The target is PqqD, a peptide chaperone of pyrroloquinoline quinone biosynthesis from Pseudomonadota: MKNTSVTLHSVPRLKPHMRLRLDKVRNVWSIQAPEKMFVLDAPSHAIASRCTGETTVERIVEELHSIFSGADRDTIAEDVISQLQDFVDKGVVEI

The starting design is an 88-residue minibinder: DNSVFDQLRNLLEEIKRAGSATEEQAKRLINLLFEAAAESAEAVVDIIVDVVGDKLDELEKLINEQAGNMGGAAHQELLSIVEKAKAQ

Predicted starting complex, target first:
């Protein structure tokens, strides 16, 4: 059994059978799994959409900081790592 | 089918007409502010100045009351947007 912690060096990826879905009627994003879904608020969607397996957590933080320049970089990093850890714990993201 | 900026403007006008926000409206507003800011923080500032006007302190209070429902970075970003609106 692997007890995996998210770090700045991690390269997160949505697991293969997870899909990002937009409910256009409600304008709400979710991660769609075969038997359930996980509703996303806007910050969580911004992170989930970058879980491509091609981008380190550090790069994700840099991208988000360039968009949300009013937030402190270290605070963005804390929020990103915390949210990604939640996704990993729920089995929707792998690192 | 309105843009996120149209949705933001409409919700702010609805809250302004009512004189207060319900908890549901407050949560929806926070999400819309962040979503719109991801596209253009400058457009969000313009909308806030136009619709909220002299009640920016009340918007700031609403954002602070919702701090427990958002990450620290989201809270910082929204406060930065309000401060930019106040500087207008």
């Amino acid at each position: 059994m692997k007890n995996t912690s998210v770090t700045l060096h991690s390269v997160p990826r949505l697991k293969p059978h997870m899909r990002l879905r937009l409910d256009k009627v409600r304008n709400v994003w979710s991660i769609q799994a075969p038997e359930k879904m996980f509703v996303l608020d806007a910050p969580s969607h911004a992170i989930a959409s970058r879980c491509t397996g091609e981008t380190t957590v550090e790069r994700i933080v840099e991208e988000l900081h360039s968009i949300f320049s009013g937030a402190d970089r270290d605070t963005i990093a804390e929020d990103v790592i915390s949210q990604l850890q939640d996704f990993v714990d729920k089995g929707v993201v792998e690192i | 089918d309105n843009s996120v900026f149209d949705q933001l403007r409409n919700l702010l006008e609805e809250i302004k007409r009512a004189g207060s926000a319900t908890e549901e409206q407050a949560k929806r507003l926070i999400n819309l502010l962040f979503e719109a800011a991801a596209e253009s923080a400058e457009a969000v500032v313009d909308i806030i100045v136009d619709v909220v006007g002299d009640k920016l302190d009340e918007l700031e209070k609403l954002i602070n009351e919702q701090a427990g429902n958002m990450g620290g970075a989201a809270h910082q970003e929204l406060l930065s947007i309000v401060e930019k609106a106040k500087a207008q």

The site centers on a nonpolar patch formed by target A42, P43, F68 and I76, bordered by the G70–D72 loop and the polar side chains of T75 and D79. Binder helix 2 lies against target A42, P43 and F68, while binder helix 5 follows the loop and reaches target D79. All structures and binding effects described here are computed predictions, not experimental findings. Each trial makes replacements in the parent sequence, the best design up to that point.

## Trial 1: A38Y+D46R

Binder A38, on helix 2, rests against target F68, while binder D46, on helix 3, has no lasting target contact. Against the parent sequence, A38Y+D46R likely wins on predicted binding.

Y38 keeps the contact with target F68, extends to A46 and I67, and hydrogen-bonds to R50. Binder R46 stays out of the interface, so the tyrosine's greater reach is the likelier explanation, although neither replacement is tested alone. Both carry forward.

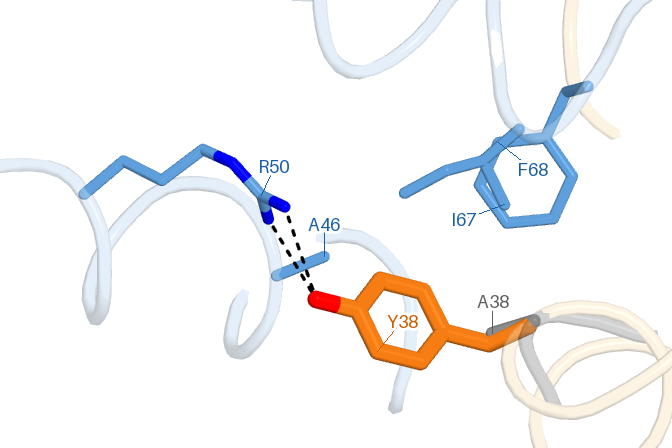
Binder A38Y beside target A46, R50, I67 and F68, with the old side chain gray, the new one orange and target residues blue. Throughout, dashed lines are the polar contacts of just the one model drawn; the description keeps to bonds found in a majority of the models.

## Trial 2: F34M+E35L+E77D

Binder F34 covers target A42, P43 and F68, and binder E35 grazes A42. On helix 5, E77 leans on target F68 and hydrogen-bonds to the G70 backbone. The F34M+E35L+E77D variant is predicted to lose much of its affinity.

D77 keeps the glutamate's contacts and L35 meets target A42, but M34 retains only target P43. Losing the broad aromatic face at position 34 plausibly hurts most. The parent sequence stays.

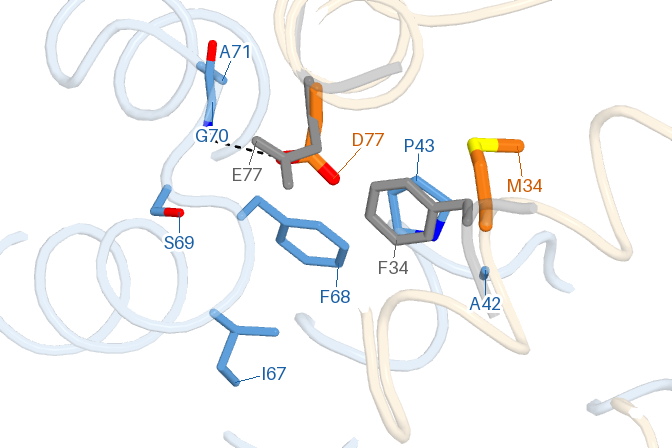
Binder E77D and F34M with target A42, P43, F68 and G70.

## Trial 3: Q7E+E77K

Binder Q7, on helix 1, brushes target N27, and binder E77 holds the target loop at G70. Variant Q7E+E77K is predicted to be strongly affinity-lowering and is dropped.

Both replacements alter charge, but the model cannot place the variant reliably, so no contacts explain the loss.

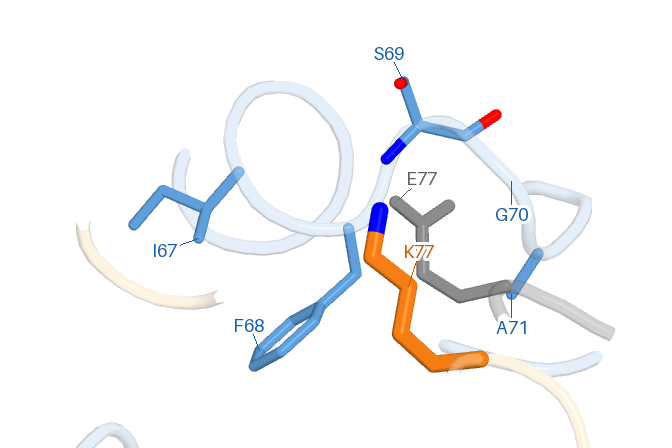
Binder E77K beside target I67 through A71.

## Trial 4: A74P+E77R

Binder A74, early in helix 5, just reaches target D79, while binder E77 sits against target F68 and G70. Against the parent sequence, A74P+E77R likely loses heavily on predicted binding.

No dependable bound structure emerges. Proline may disturb the helix, and a long, positive side chain may suit position 77 poorly. Neither is kept.

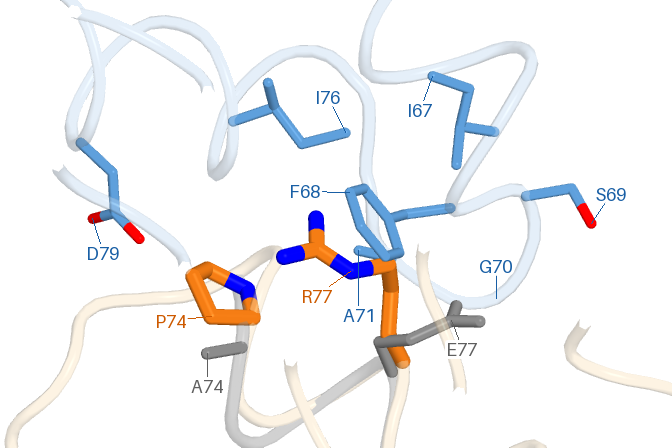
Binder E77R and A74P, overlaid on the parent's pose, near target F68, G70 and D79.

## Trial 5: E35K+A73H

Binder E35 skims target A42. Binder A73 nestles against target T75 and I76, with a backbone hydrogen bond to D79. The E35K+A73H variant suffers a large loss of computed affinity.

Its placement is uncertain, leaving the effects of the charge reversal and the polar ring unresolved. The parent sequence stands.

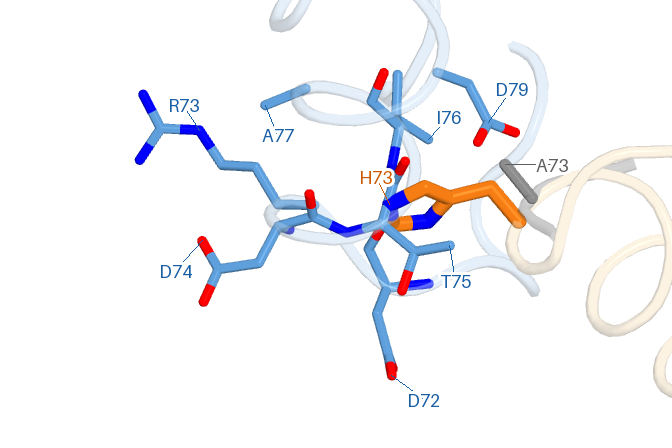
Binder A73H, overlaid on the parent's pose, near target T75, I76 and D79.

## Trial 6: F34M+Y38W+Q76L

Binder F34 and Y38 both touch target F68. Binder Q76 lies against target A71 and T75, hydrogen-bonding to T75 and the D72 backbone. Variant F34M+Y38W+Q76L is modelled as sharply affinity-lowering and is set aside.

The complex is too uncertain to interpret, though leucine cannot supply glutamine's side-chain hydrogen bonds.

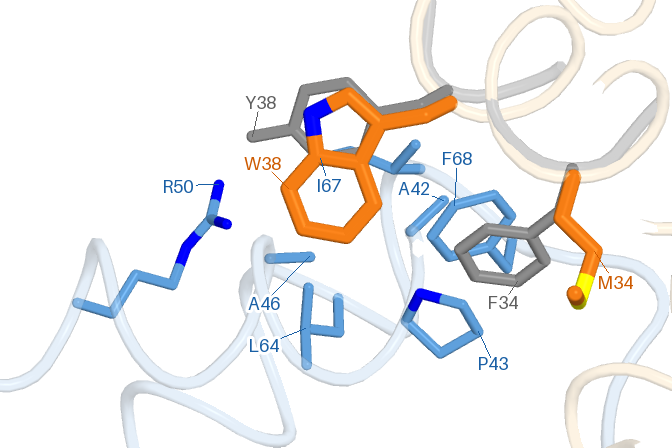
Binder Y38W and F34M, overlaid on the parent's pose, with target P43, R50 and F68.

## Trial 7: Q76S+K84T

Binder Q76 links target D72 and T75, while K84, farther along helix 5, grazes target S69. Against the parent sequence, Q76S+K84T is expected to lose on binding by a wide margin.

There is no trustworthy structure to inspect, but serine may be too short to reach glutamine's partners. Both replacements are discarded.

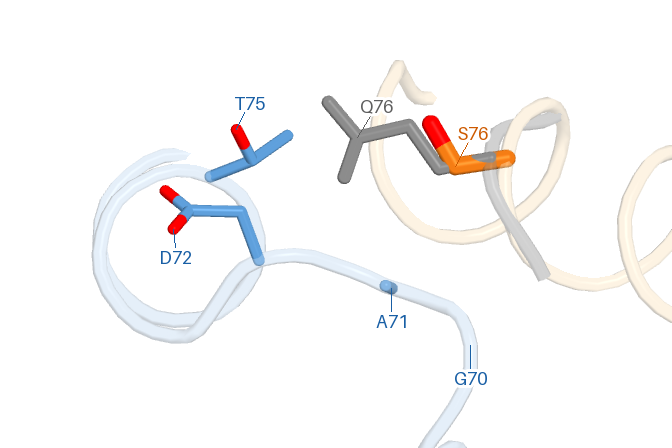
Binder Q76S with target G70, A71, D72 and T75.

## Trial 8: F34W+A73L+E77K

Binder F34 and E77 share contact with target F68, and binder A73 meets target T75 and I76. The F34W+A73L+E77K variant loses substantial affinity in the prediction.

Without a reliable binding mode, the cause remains open, though a positive residue at 77 again accompanies a loss. The parent sequence is unchanged.

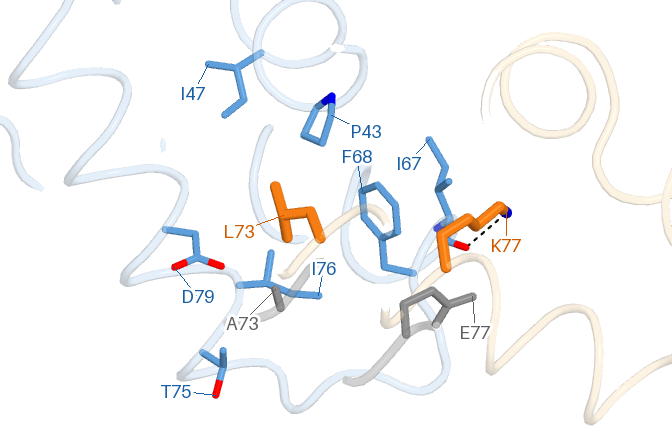
Binder A73L and E77K with target P43, F68, I76 and D79.

## Trial 9: G72R+A73F

Binder G72 and A73, at the start of helix 5, both make backbone hydrogen bonds to target D79, and the alanine also touches T75 and I76. Variant G72R+A73F is predicted to be affinity-enhancing.

Both backbone bonds survive. R72 adds a salt bridge to target E78, and F73 spreads across target P43, F68, A71, T75, I76 and D79, although binder Y38 leaves target A46. Charge pairing and fuller coverage of the nonpolar patch may both contribute. This becomes the parent sequence.

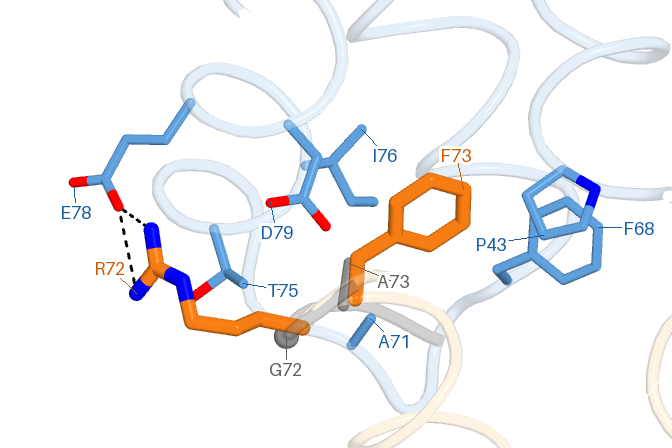
Binder A73F and G72R with target P43, F68, I76, E78 and D79.

## Trial 10: A37G+Y38F

Binder A37 lightly contacts target F68. Binder Y38 rests on target I67 and F68 and hydrogen-bonds to R50. Against the parent sequence, A37G+Y38F likely loses badly on modelled binding.

F38 lies against target A46, R50, I67 and F68 but lacks the hydrogen bond. A ring here may need its hydroxyl, or glycine at 37 may loosen helix 2. Neither replacement is retained.

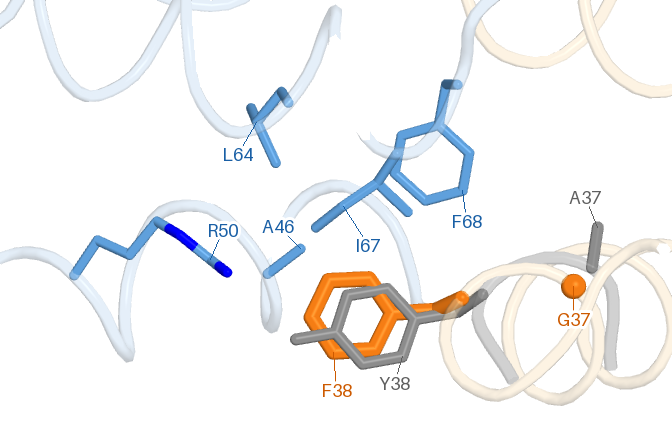
Binder Y38F and A37G with target A46, R50, I67 and F68.

## Trial 11: R72K+F73L

Binder R72 pairs with target E78, and binder F73 spans the nonpolar patch. The R72K+F73L variant is predicted to lose affinity and is dropped.

K72 preserves the salt bridge, but L73 misses target P43, A71 and T75. Elsewhere, binder Y38 regains target A46, while binder Q76 sits less closely against target D72. Leucine's smaller surface seems the likeliest cause.

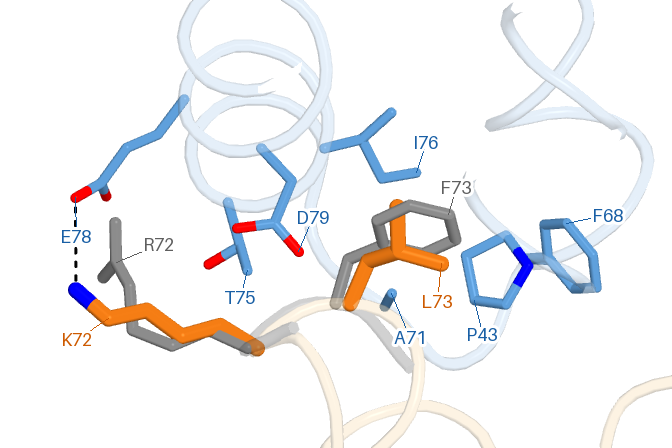
Binder F73L and R72K with target P43, F68, A71, T75 and E78.

## Trial 12: E35R+Q76P+K84Y

Binder E35 brushes target N27 and A42, binder Q76 hydrogen-bonds to target D72 and T75, and binder K84 skims target S69. Variant E35R+Q76P+K84Y is computed to be severely affinity-lowering.

The model settles on no clear complex. Proline would remove glutamine's hydrogen bonds and could kink helix 5, but its effect is not isolated. The parent sequence stays.

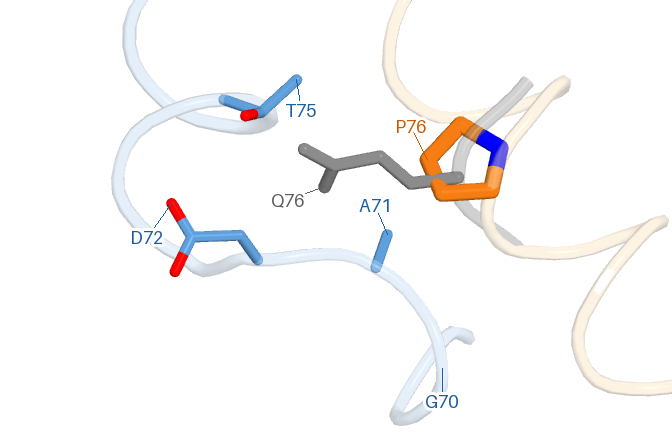
Binder Q76P with target G70, A71, D72 and T75.

## Trial 13: Y38G+A74H+E77V

Binder Y38 engages target R50, I67 and F68, binder A74 grazes target P43, and binder E77 contacts target F68 and G70. Against the parent sequence, Y38G+A74H+E77V likely wins on predicted binding.

H74 settles against target P43, and V77 keeps contact with target F68. Binder F73 gains target L64 while leaving P43 and T75. G38 scarcely reaches the target, and the hydrogen bonds to target R50 and G70 disappear, so neither is indispensable. A better fit of helix 5, with no charge at 77 beside the nonpolar patch, may outweigh those losses. All three replacements carry forward.

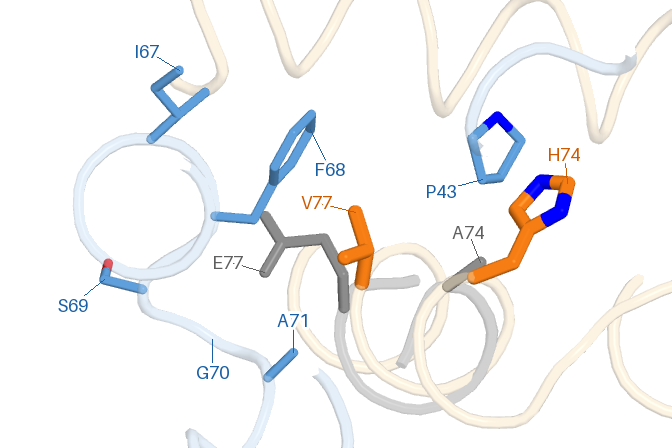
Binder E77V and A74H with target P43, F68 and G70.

## Trial 14: G38F+G71H

Binder G38 only just reaches target I67 and F68, while G71, in the loop before helix 5, brushes target D79. The G38F+G71H variant loses modelled affinity.

F38 meets target R50, I67 and F68, and H71 touches target P43 and D79 and hydrogen-bonds to Q83. However, binder F73 regains target P43 while giving up L64, F68 and A71. New contacts at the rim apparently fail to repay those lost at the center. The parent sequence stands.

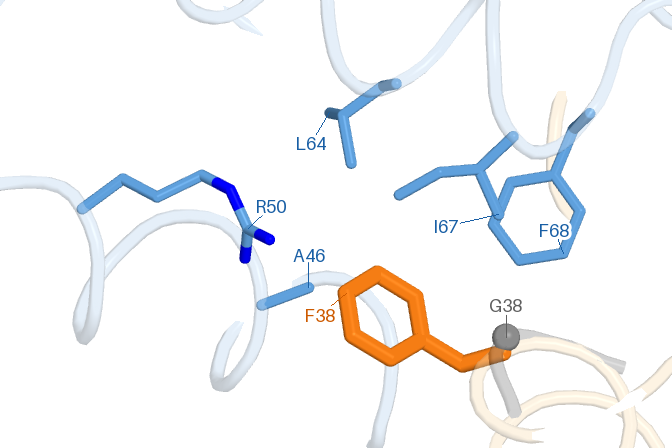
Binder G38F with target R50, I67 and F68.

## Trial 15: G38A+H74A

Binder G38 hovers near target I67 and F68, and binder H74 rests on target P43. Variant G38A+H74A, which restores two starting residues, is predicted to be affinity-lowering.

A38 touches target F68 again, but A74 largely lets go of target P43. This suggests that the histidine contact is useful, although a cost from alanine at 38 cannot be excluded. Neither is kept.

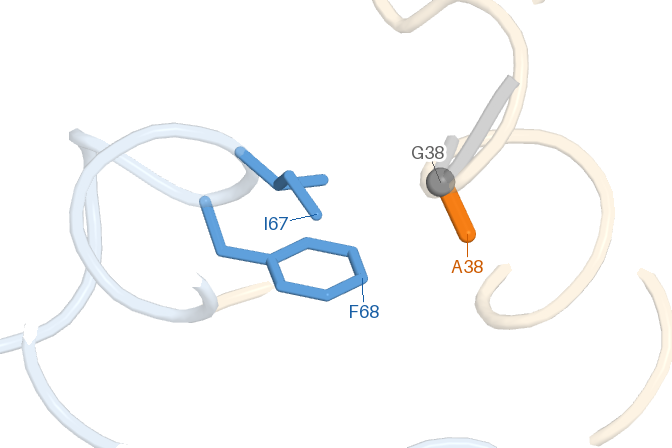
Binder G38A with target I67 and F68.

## Trial 16: N31V+F34W+S80M

Binder N31 hydrogen-bonds to the target A42 backbone, binder F34 covers target A42, P43 and F68, and binder S80 abuts target G70. Against the parent sequence, N31V+F34W+S80M likely loses heavily on computed binding and is discarded.

No reliable structure shows why. Valine cannot make asparagine's side-chain hydrogen bond, and the two larger residues may crowd the interface.

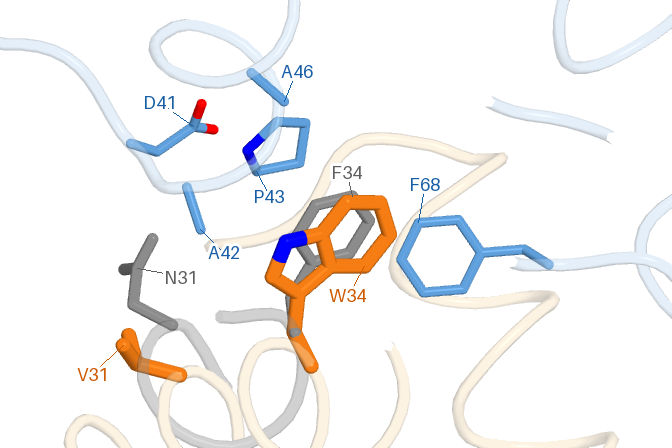
Binder F34W and N31V with target A42, P43 and F68.

## The resulting design

The best design comes from trial 13 and is predicted to bind far better than the start. It carries A38G+D46R+G72R+A73F+A74H+E77V: DNSVFDQLRNLLEEIKRAGSATEEQAKRLINLLFEAAGESAEAVVRIIVDVVGDKLDELEKLINEQAGNMGRFHHQVLLSIVEKAKAQ

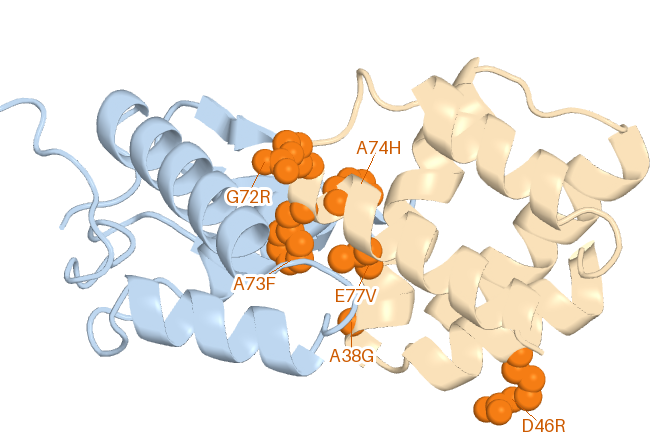
The final complex, with the target pale blue, the binder pale orange and side chains that differ from the start shown as orange spheres.

The predictions favor a binder that surrounds target F68 with nonpolar side chains: phenylalanines at 34 and 73, and a compact valine at 77. Binder F73 also reaches target L64 and I76, while binder F34 and H74 cover target P43. Position 38 depends on context, with tyrosine serving in earlier designs and glycine alongside H74 and V77.

Around that center, the favored design keeps polar partners. Binder N31 bonds to the target A42 backbone, binder Q76 to target D72 and T75, and binder Q7 and E35 to target N27. A positive side chain at binder 72 pairs with target E78, and the backbone at the start of helix 5 holds target D79.

The predictions argue against replacing binder F34 or Q76, shrinking F73, placing a positive charge at 77, putting proline in helix 5, or adding rim contacts at the expense of F73. Because every trial combines replacements, these preferences for single positions remain inferences.